Q: The target is a zinc ribbon domain-containing protein from Gammaproteobacteria.

Target sequence: MTRNNATSSYDCPHCGQSLSQTAHGQQWHCAHCEQDYLERVLCPTCQSPLEVLKACGAVDYFCPQCNSLQSKRQVIYQLQSI

Starting antibody Fv, numbered sequentially along each chain: VH: DVQLQESGPSLVKPSQTLSLTCSVTGDSVRVKFVSWIRKFPGNRLEYMGYVLDPDRINYNPSLKSRISITRDTSKNQYYLDLNSVTTEDTATYYCANIPQAYWGQGTLVTVSA VL: DIVLTQSPATLSVTPGNSVSLSCRASQSVIIILHWYQQKSHESPRLLIKYANELESGIPSRFRGRGRGTRFRLSINSVETEDFGMYFCQQSNDDPRTFGGGTKLEIK

Here is the predicted structure of the unmutated complex.
Amino acid sequence: MTRNNATSSYDCPHCGQSLSQTAHGQQWHCAHCEQDYLERVLCPTCQSPLEVLKACGAVDYFCPQCNSLQSKRQVIYQLQSI
Amino acid sequence: DVQLQESGPSLVKPSQTLSLTCSVTGDSVRVKFVSWIRKFPGNRLEYMGYVLDPDRINYNPSLKSRISITRDTSKNQYYLDLNSVTTEDTATYYCANIPQAYWGQGTLVTVSA
Amino acid sequence: DIVLTQSPATLSVTPGNSVSLSCRASQSVIIILHWYQQKSHESPRLLIKYANELESGIPSRFRGRGRGTRFRLSINSVETEDFGMYFCQQSNDDPRTFGGGTKLEIK
């Protein structure tokens, strides 16, 4: 499952039921499938994983492949089963 | 082919400021941001921090404002200043790109009276 | 800070045999854990990203696994060039932290 903006919910790609987010951020859980997912952030240009860089209370997304910062509104969010 | 290289003094006296330069050469357009990492005697590694823009920093809290990381994009150089050093700051200092795929060779800095 | 504890501190192996190195985190880092090799007089070399993603140019005998607080690096059929230090590093939480290392040495 992919999308190009941050959202407060996902449906399980396997069973379709709502995923629950852990209190610690990027991890999501399907209680029905007992499956965990990591929310990965991908470059909109090359689809490589972005580096998450925190500075002064802000978060930036950096693509090492494109060597550029990417707009938060254009990044791709993807669930990776873990 | 990207090369990072640390330079600066190999000996610094206690209470002085340790100042190092990381120079990026070769295919330098492939490196935008650099972080500093140091390795103490006994093989313990410490991530020191990075800078994105002049006012956008991320420093290891253990360095308690003693650290300053800056860059000069026109020279492809990144700088580390560590104030008020003690013998506990003796280490090999590395610069590495983000995401730490390219590393400099490292430079040993000894802090000794 | 997240503490990464690597074990064993030293691992002796005859070339051709396989080994597994442990990294434990003091709290969950999900899969945001990376592995580095450092040979004598060399800089660290990135091997594995995000627990199990092999870095480009790294031999396939290296394999990472784990999630949460428990991670392992496996080397299948150790070669003489593999001896040196191995470090895990997490980037889930700031400050980013490294494990204390495992020395892989010839038996």

All structures and binding effects discussed here are computed rather than measured.

What does heavy-chain Y50->D + light-chain Y50->F do?

A: Predicted affinity is much lower. Heavy-chain Y50, in CDR-H2, packs against target L53 and hydrogen-bonds to the backbone of target K54; the short, charged aspartate holds neither contact. In CDR-L2, phenylalanine still rests against target R40, so the heavy-chain edit is the likelier cause. The starting design remains the incumbent.

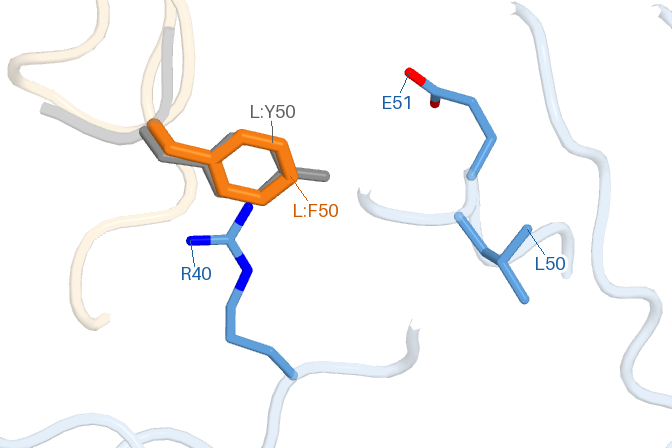
Light-chain Y50->F near target R40, L50 and E51, with the old side chain gray, the new one orange and target residues blue. Dashes in these pictures mark polar contacts in a single prediction; the text follows the consensus of the predictions, so the two can differ.

Q: What about heavy-chain F33->W + I57->K?

A: This pair is expected to reduce affinity and is dropped. Tryptophan in CDR-H1 meets target F62 and L69 just as phenylalanine does, while position 57 only brushes the target before and after. The contacts offer no clear explanation.

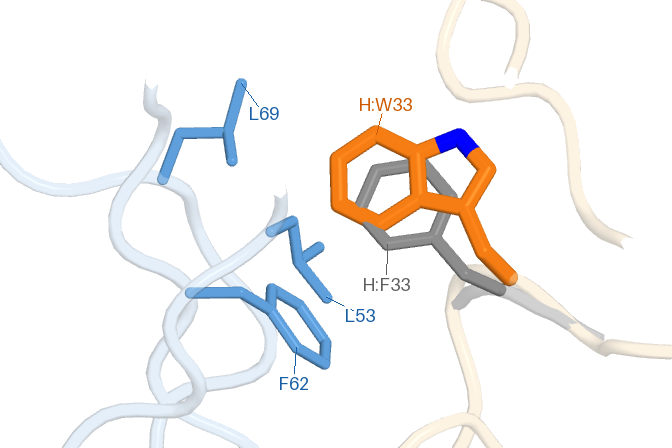
Heavy-chain F33->W beside target L53, F62 and L69.

Q: And heavy-chain L52->Y + I57->D?

A: Predicted affinity is higher, and both edits enter the incumbent. Leucine in CDR-H2 lies against target L53 and D60. Tyrosine keeps these, reaches target A55 and L69, and hydrogen-bonds to D60, while heavy-chain F33 gains contact with target L53. A ring tipped with a hydroxyl plausibly suits this mix of nonpolar surface and carboxylate. Heavy-chain D57 stays peripheral, though its share cannot be separated.

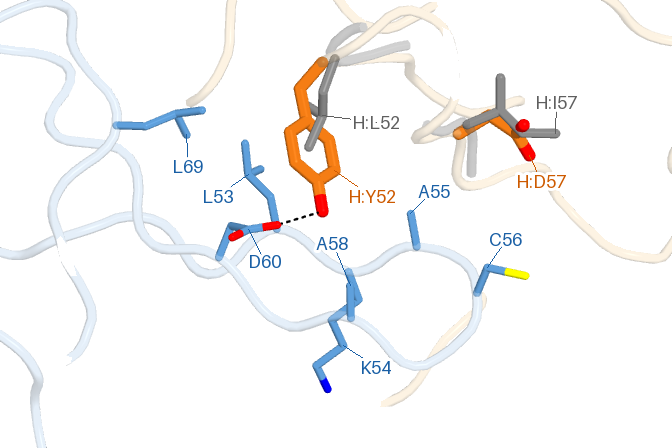
Heavy-chain L52->Y + I57->D with target L53, A55, D60 and L69.

Q: How does heavy-chain Y50->W + D57->S compare with that?

A: It is predicted to impair binding severely. Tryptophan still covers target L53 but lacks tyrosine's hydroxyl, and the bond to the target K54 backbone disappears. Heavy-chain F33 also loses target L69, heavy-chain Y52 loses target A55, and light-chain I32 loses target L38, suggesting a wider disturbance. Serine hardly meets the target. Neither edit is kept.

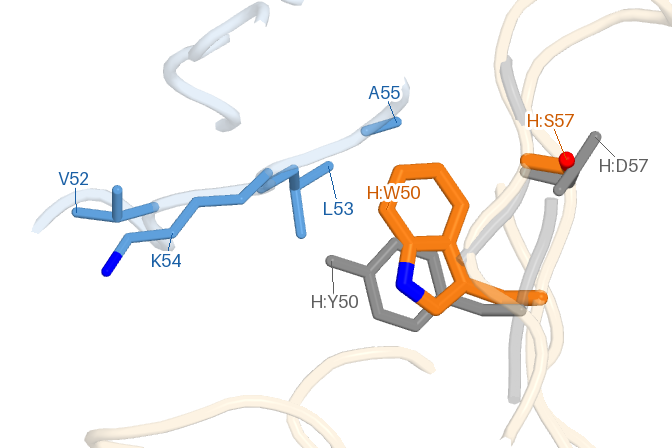
Heavy-chain Y50->W + D57->S near target V52, L53, K54 and A55.

Q: What happens with heavy-chain Y52->A + N58->D?

A: Predicted affinity falls sharply, so the incumbent stands. Alanine is too short to reproduce tyrosine's packing or its bond to target D60. Nearby in CDR-H2, N58 hydrogen-bonds to the target K54 backbone, whereas aspartate, lacking the amide's donor group, only grazes that residue. A new salt bridge between light-chain R96 and target E51 apparently cannot compensate.

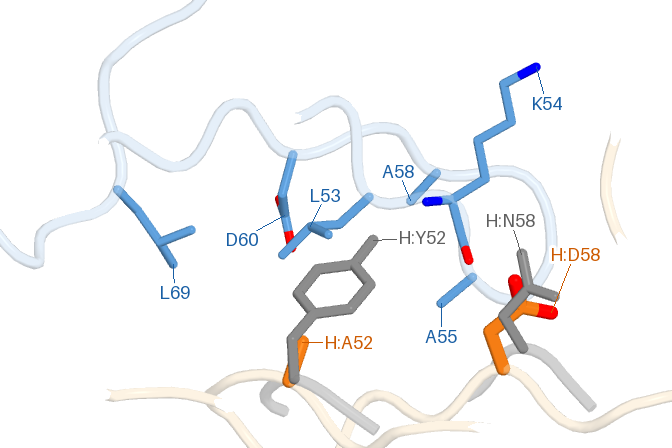
Heavy-chain Y52->A + N58->D with target L53, K54, A55, D60 and L69.

Q: Next is heavy-chain F33->W + light-chain Y50->S. How does it fare?

A: It is expected to reduce affinity and is set aside. Tryptophan retains phenylalanine's contacts with target L53, F62 and L69. Serine gives up the ring's packing against target R40, and light-chain I32 loses target L38. These losses could explain the result, although tryptophan appears in an earlier unfavorable pair too.

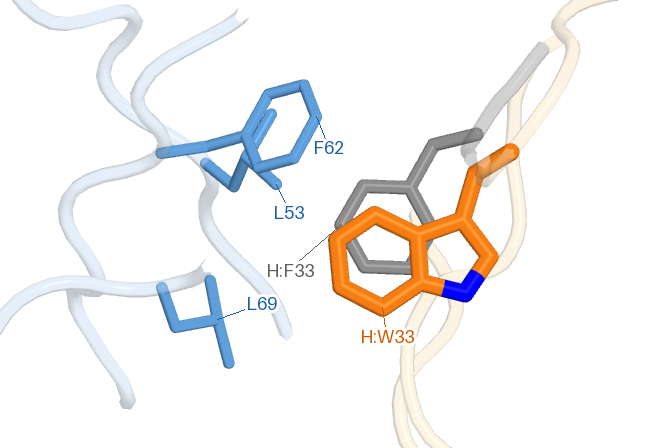
Heavy-chain F33->W among target L53, F62 and L69.

Q: What follows from heavy-chain Y52->L + D57->T?

A: Predicted affinity is lower, and the incumbent stays. Restoring leucine keeps the packing on target L53 and D60 but surrenders target A55, L69 and the hydrogen bond to D60. Threonine remains at the fringe, and light-chain R96 gains a bond to the target V52 backbone. This supports tyrosine as the useful part of the earlier gain, without isolating it.

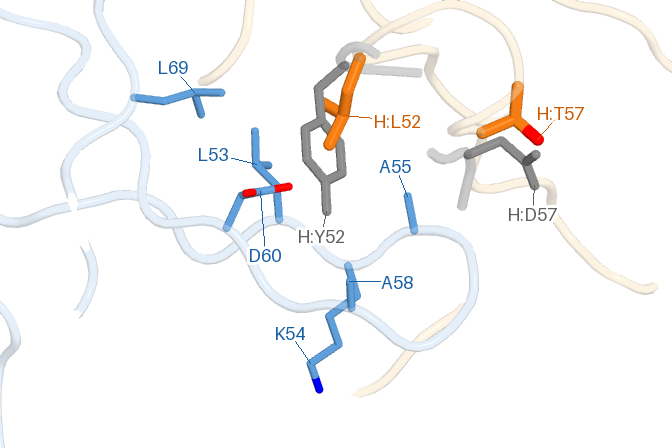
Heavy-chain Y52->L + D57->T near target L53, A55, D60 and L69.

Q: What does this round's heavy-chain V29->Q + N58->Y give?

A: The pair is predicted to impair binding and is discarded. Position 29 in CDR-H1 bonds to target N67 through its own backbone, which glutamine preserves. Tyrosine at 58 merely skims target K54 and A55, forfeiting asparagine's bond to the K54 backbone. That seems the likelier cost.

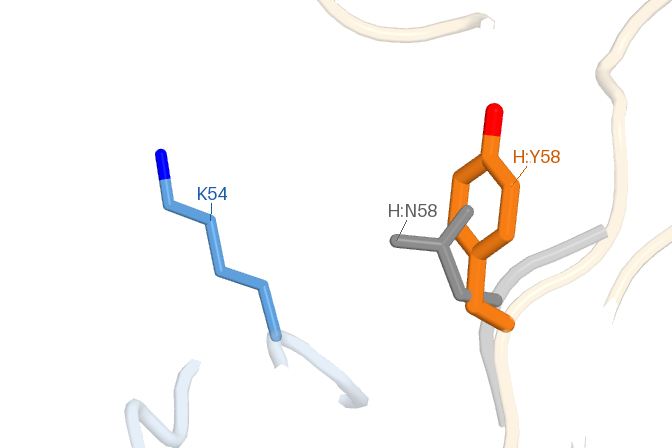
Heavy-chain N58->Y beside target K54.

Q: And light-chain S28->T + N92->V?

A: These edits are expected to enhance affinity, and both join the incumbent. The original serine in CDR-L1 and asparagine in CDR-L3 make only glancing contact with the target. Now T28 bonds through its backbone to target H24, V92 packs against that histidine, and light-chain I30 gains target A23. The beta-branched side chains may steady the loops around H24, but neither edit can be credited alone.

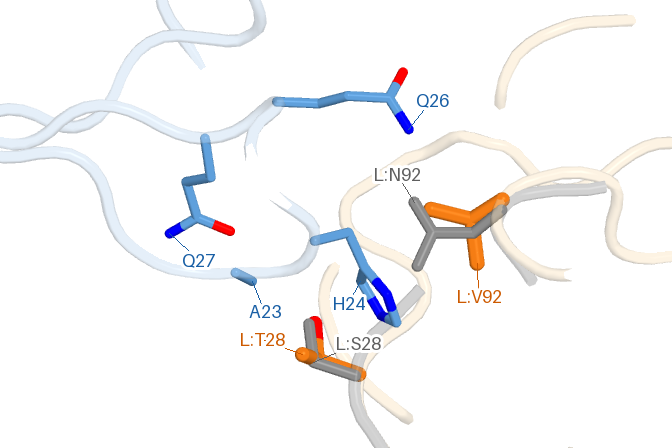
Light-chain S28->T + N92->V with target A23, H24, Q26 and Q27.

Q: What about heavy-chain Y50->V + R56->I?

A: Predicted affinity drops, and neither is retained. Valine loses tyrosine's hold on target L53 and the K54 backbone. R56, in CDR-H2, lies along target A55 and A58 and forms a salt bridge with target D60, which uncharged isoleucine cannot replace. Heavy-chain Y52 also loses target D60 and L69, suggesting that these neighbors support one another.

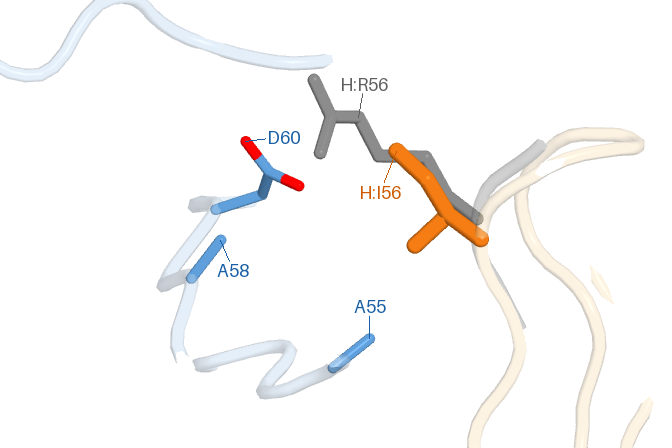
Heavy-chain R56->I near target A55, A58 and D60.

Q: How does heavy-chain K32->R + N58->R turn out?

A: It is predicted to impair binding, leaving the incumbent unchanged. Arginine at 32, in CDR-H1, keeps lysine's contacts with target F62 and N67 and adds a hydrogen bond to the N67 backbone. Arginine at 58 still packs against target K54 but loses the bond to its backbone, and heavy-chain R56 loses target A58. Every replacement of heavy-chain N58 so far breaks that bond, which hints that it matters.

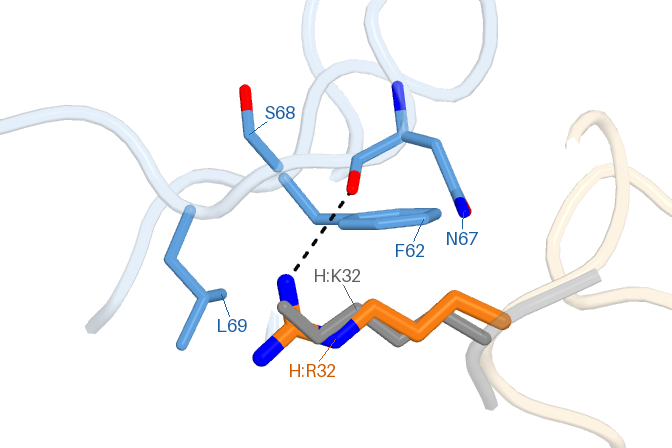
Heavy-chain K32->R with target F62, N67, S68 and L69.

Q: What is the effect of heavy-chain Y52->R + light-chain Y50->G?

A: Predicted affinity is far lower, and the pair is rejected. No reliable bound arrangement emerges, so the new contacts are unknown. The edits remove one ring from target L53, A55, D60 and L69 and another from target L38 and R40; losing both may leave too little to seat the antibody.

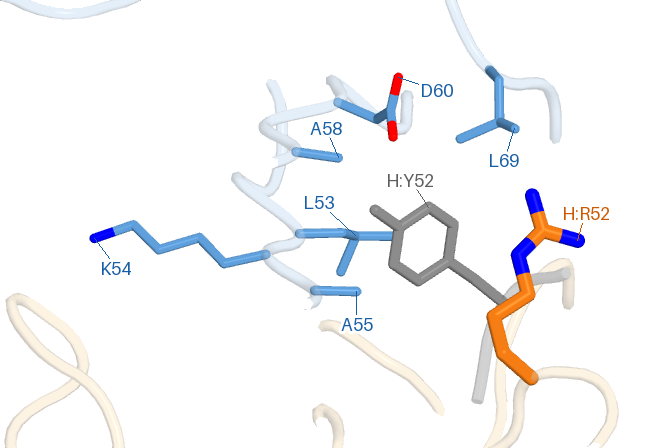
Heavy-chain Y52->R, with the variant overlaid on the earlier design's pose, near target L53, A55, D60 and L69.

Q: And heavy-chain Y50->W + Y52->F?

A: This is expected to reduce affinity, so both tyrosines stay. The new rings still pack on target L53, and phenylalanine keeps touching target D60 and L69. However, the hydrogen bonds to D60 and the target K54 backbone vanish, and heavy-chain Y52's contact with target A55 goes too. Among other shifts, heavy-chain R56 moves from target A55 and A58 to C56. Aromatic bulk alone appears insufficient here.

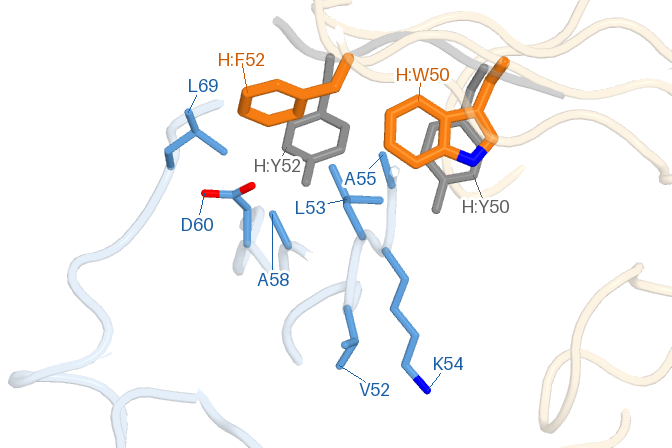
Heavy-chain Y50->W + Y52->F with target L53, K54, A55, D60 and L69.

Q: What comes of heavy-chain Y52->R + light-chain T28->M?

A: It is predicted to impair binding greatly and is not carried forward. Arginine forms a salt bridge with target D60 but abandons target L53, A55 and L69. Methionine preserves the backbone bond to target H24 and adds packing on target A23. The heavy-chain edit therefore looks responsible: pairing charges probably cannot replace the ring's nonpolar contacts.

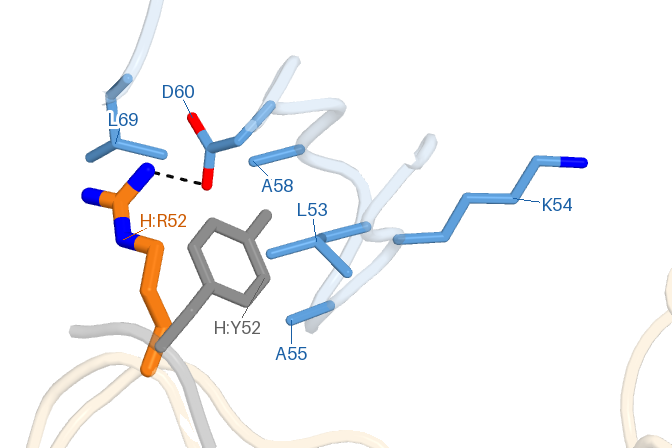
Heavy-chain Y52->R near target L53, A55, D60 and L69.

Q: What about heavy-chain P99->A + light-chain R96->I?

A: Predicted affinity is lower, and the incumbent holds. Proline in CDR-H3 sits against target E51 and P64; alanine keeps only E51 and may loosen the loop. Isoleucine in CDR-L3 loses arginine's faint contact with target E51 and V52. Elsewhere, contacts are both gained and lost, including the loss of heavy-chain K32's backbone bond to target N67, so the cause is hard to place.

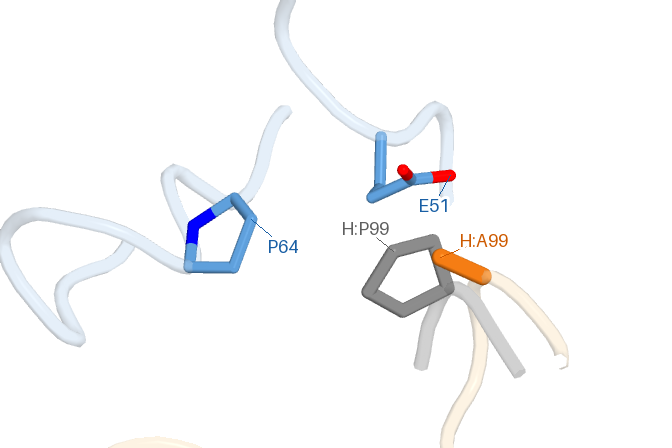
Heavy-chain P99->A beside target E51 and P64.

Q: How does heavy-chain F33->G + light-chain V92->I do?

A: It is expected to reduce affinity substantially, and neither edit stays. Glycine has no side chain to cover target L53, F62 and L69, whereas isoleucine meets target H24 as valine does. Uncovering that hydrophobic patch is the most plausible cause.

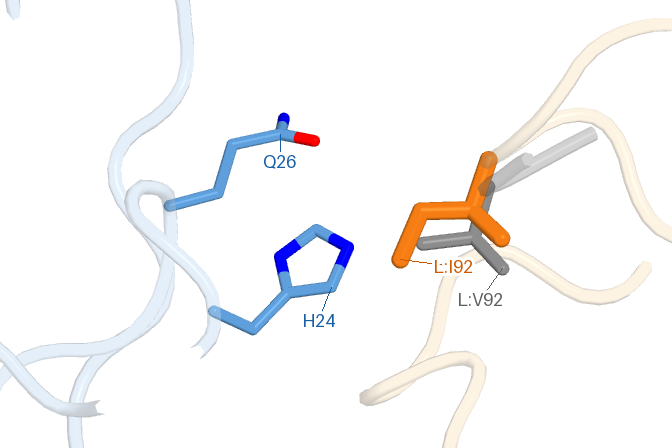
Light-chain V92->I beside target H24 and Q26.

Q: And heavy-chain R56->I + P99->R?

A: Predicted affinity is much lower, so the incumbent is kept. Isoleucine again forfeits the salt bridge to target D60 and the packing on target A55 and A58. Arginine at 99 touches target P64 but loses target E51, despite their opposite charges. Heavy-chain K32, F33 and Y50 also lose their respective links to target F62, L53 and the K54 backbone, suggesting that the disruption spreads.

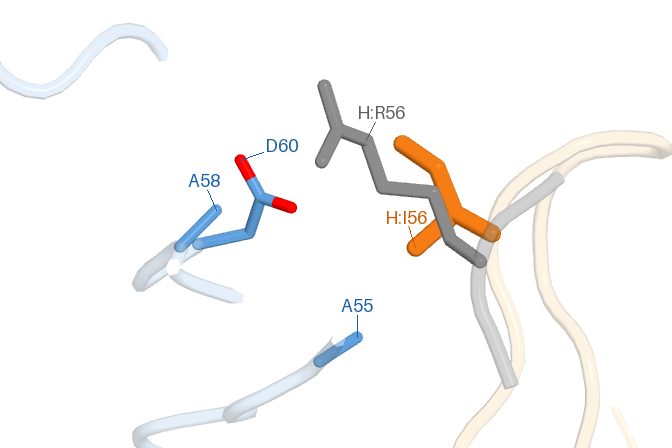
Heavy-chain R56->I with target A55, A58 and D60.

Q: Which design is best overall?

A: The one carrying heavy-chain L52->Y + I57->D and light-chain S28->T + N92->V. Its predicted affinity is far higher than the starting design's, and its interface is modelled with confidence.

Final sequence: VH: DVQLQESGPSLVKPSQTLSLTCSVTGDSVRVKFVSWIRKFPGNRLEYMGYVYDPDRDNYNPSLKSRISITRDTSKNQYYLDLNSVTTEDTATYYCANIPQAYWGQGTLVTVSA VL: DIVLTQSPATLSVTPGNSVSLSCRASQTVIIILHWYQQKSHESPRLLIKYANELESGIPSRFRGRGRGTRFRLSINSVETEDFGMYFCQQSVDDPRTFGGGTKLEIK

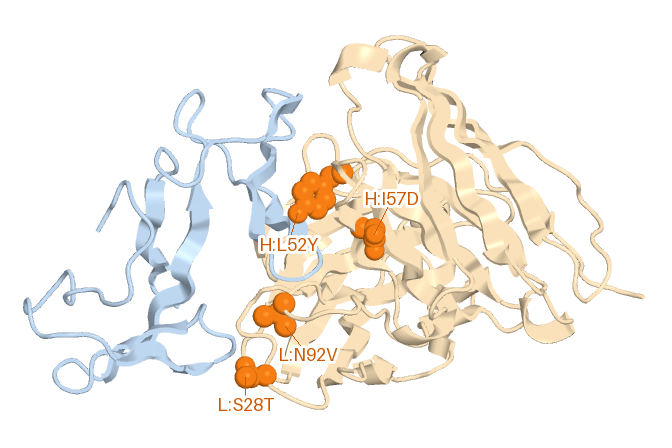
The whole final complex, with the target pale blue, the binder pale orange and side chains that differ from the start as orange spheres.

Q: What does this target want from a binder?

A: The predictions favor aromatic cover for target L53, F62 and L69, with polar groups placed precisely alongside. That means heavy-chain F33 on the hydrophobic patch, heavy-chain Y50 and N58 bonding to the target K54 backbone, and heavy-chain Y52 and R56 engaging target D60. Heavy-chain I98 and P99 supply compact packing around target E51, while heavy-chain V29 and K32 hold target N67 through their backbones.

The modelled light-chain interface favors T28 and V92 at target H24, isoleucines against target L38, and a ring at position 50 against target R40. Light-chain E53 and R67 pair with target R40 and D36, respectively, although no round edits them.

Since edits come in pairs, individual effects remain inferences. Still, the predictions argue against shrinking the central rings, removing the heavy-chain tyrosine hydroxyls, replacing heavy-chain R56, N58 or P99, or trading broad packing for a salt bridge.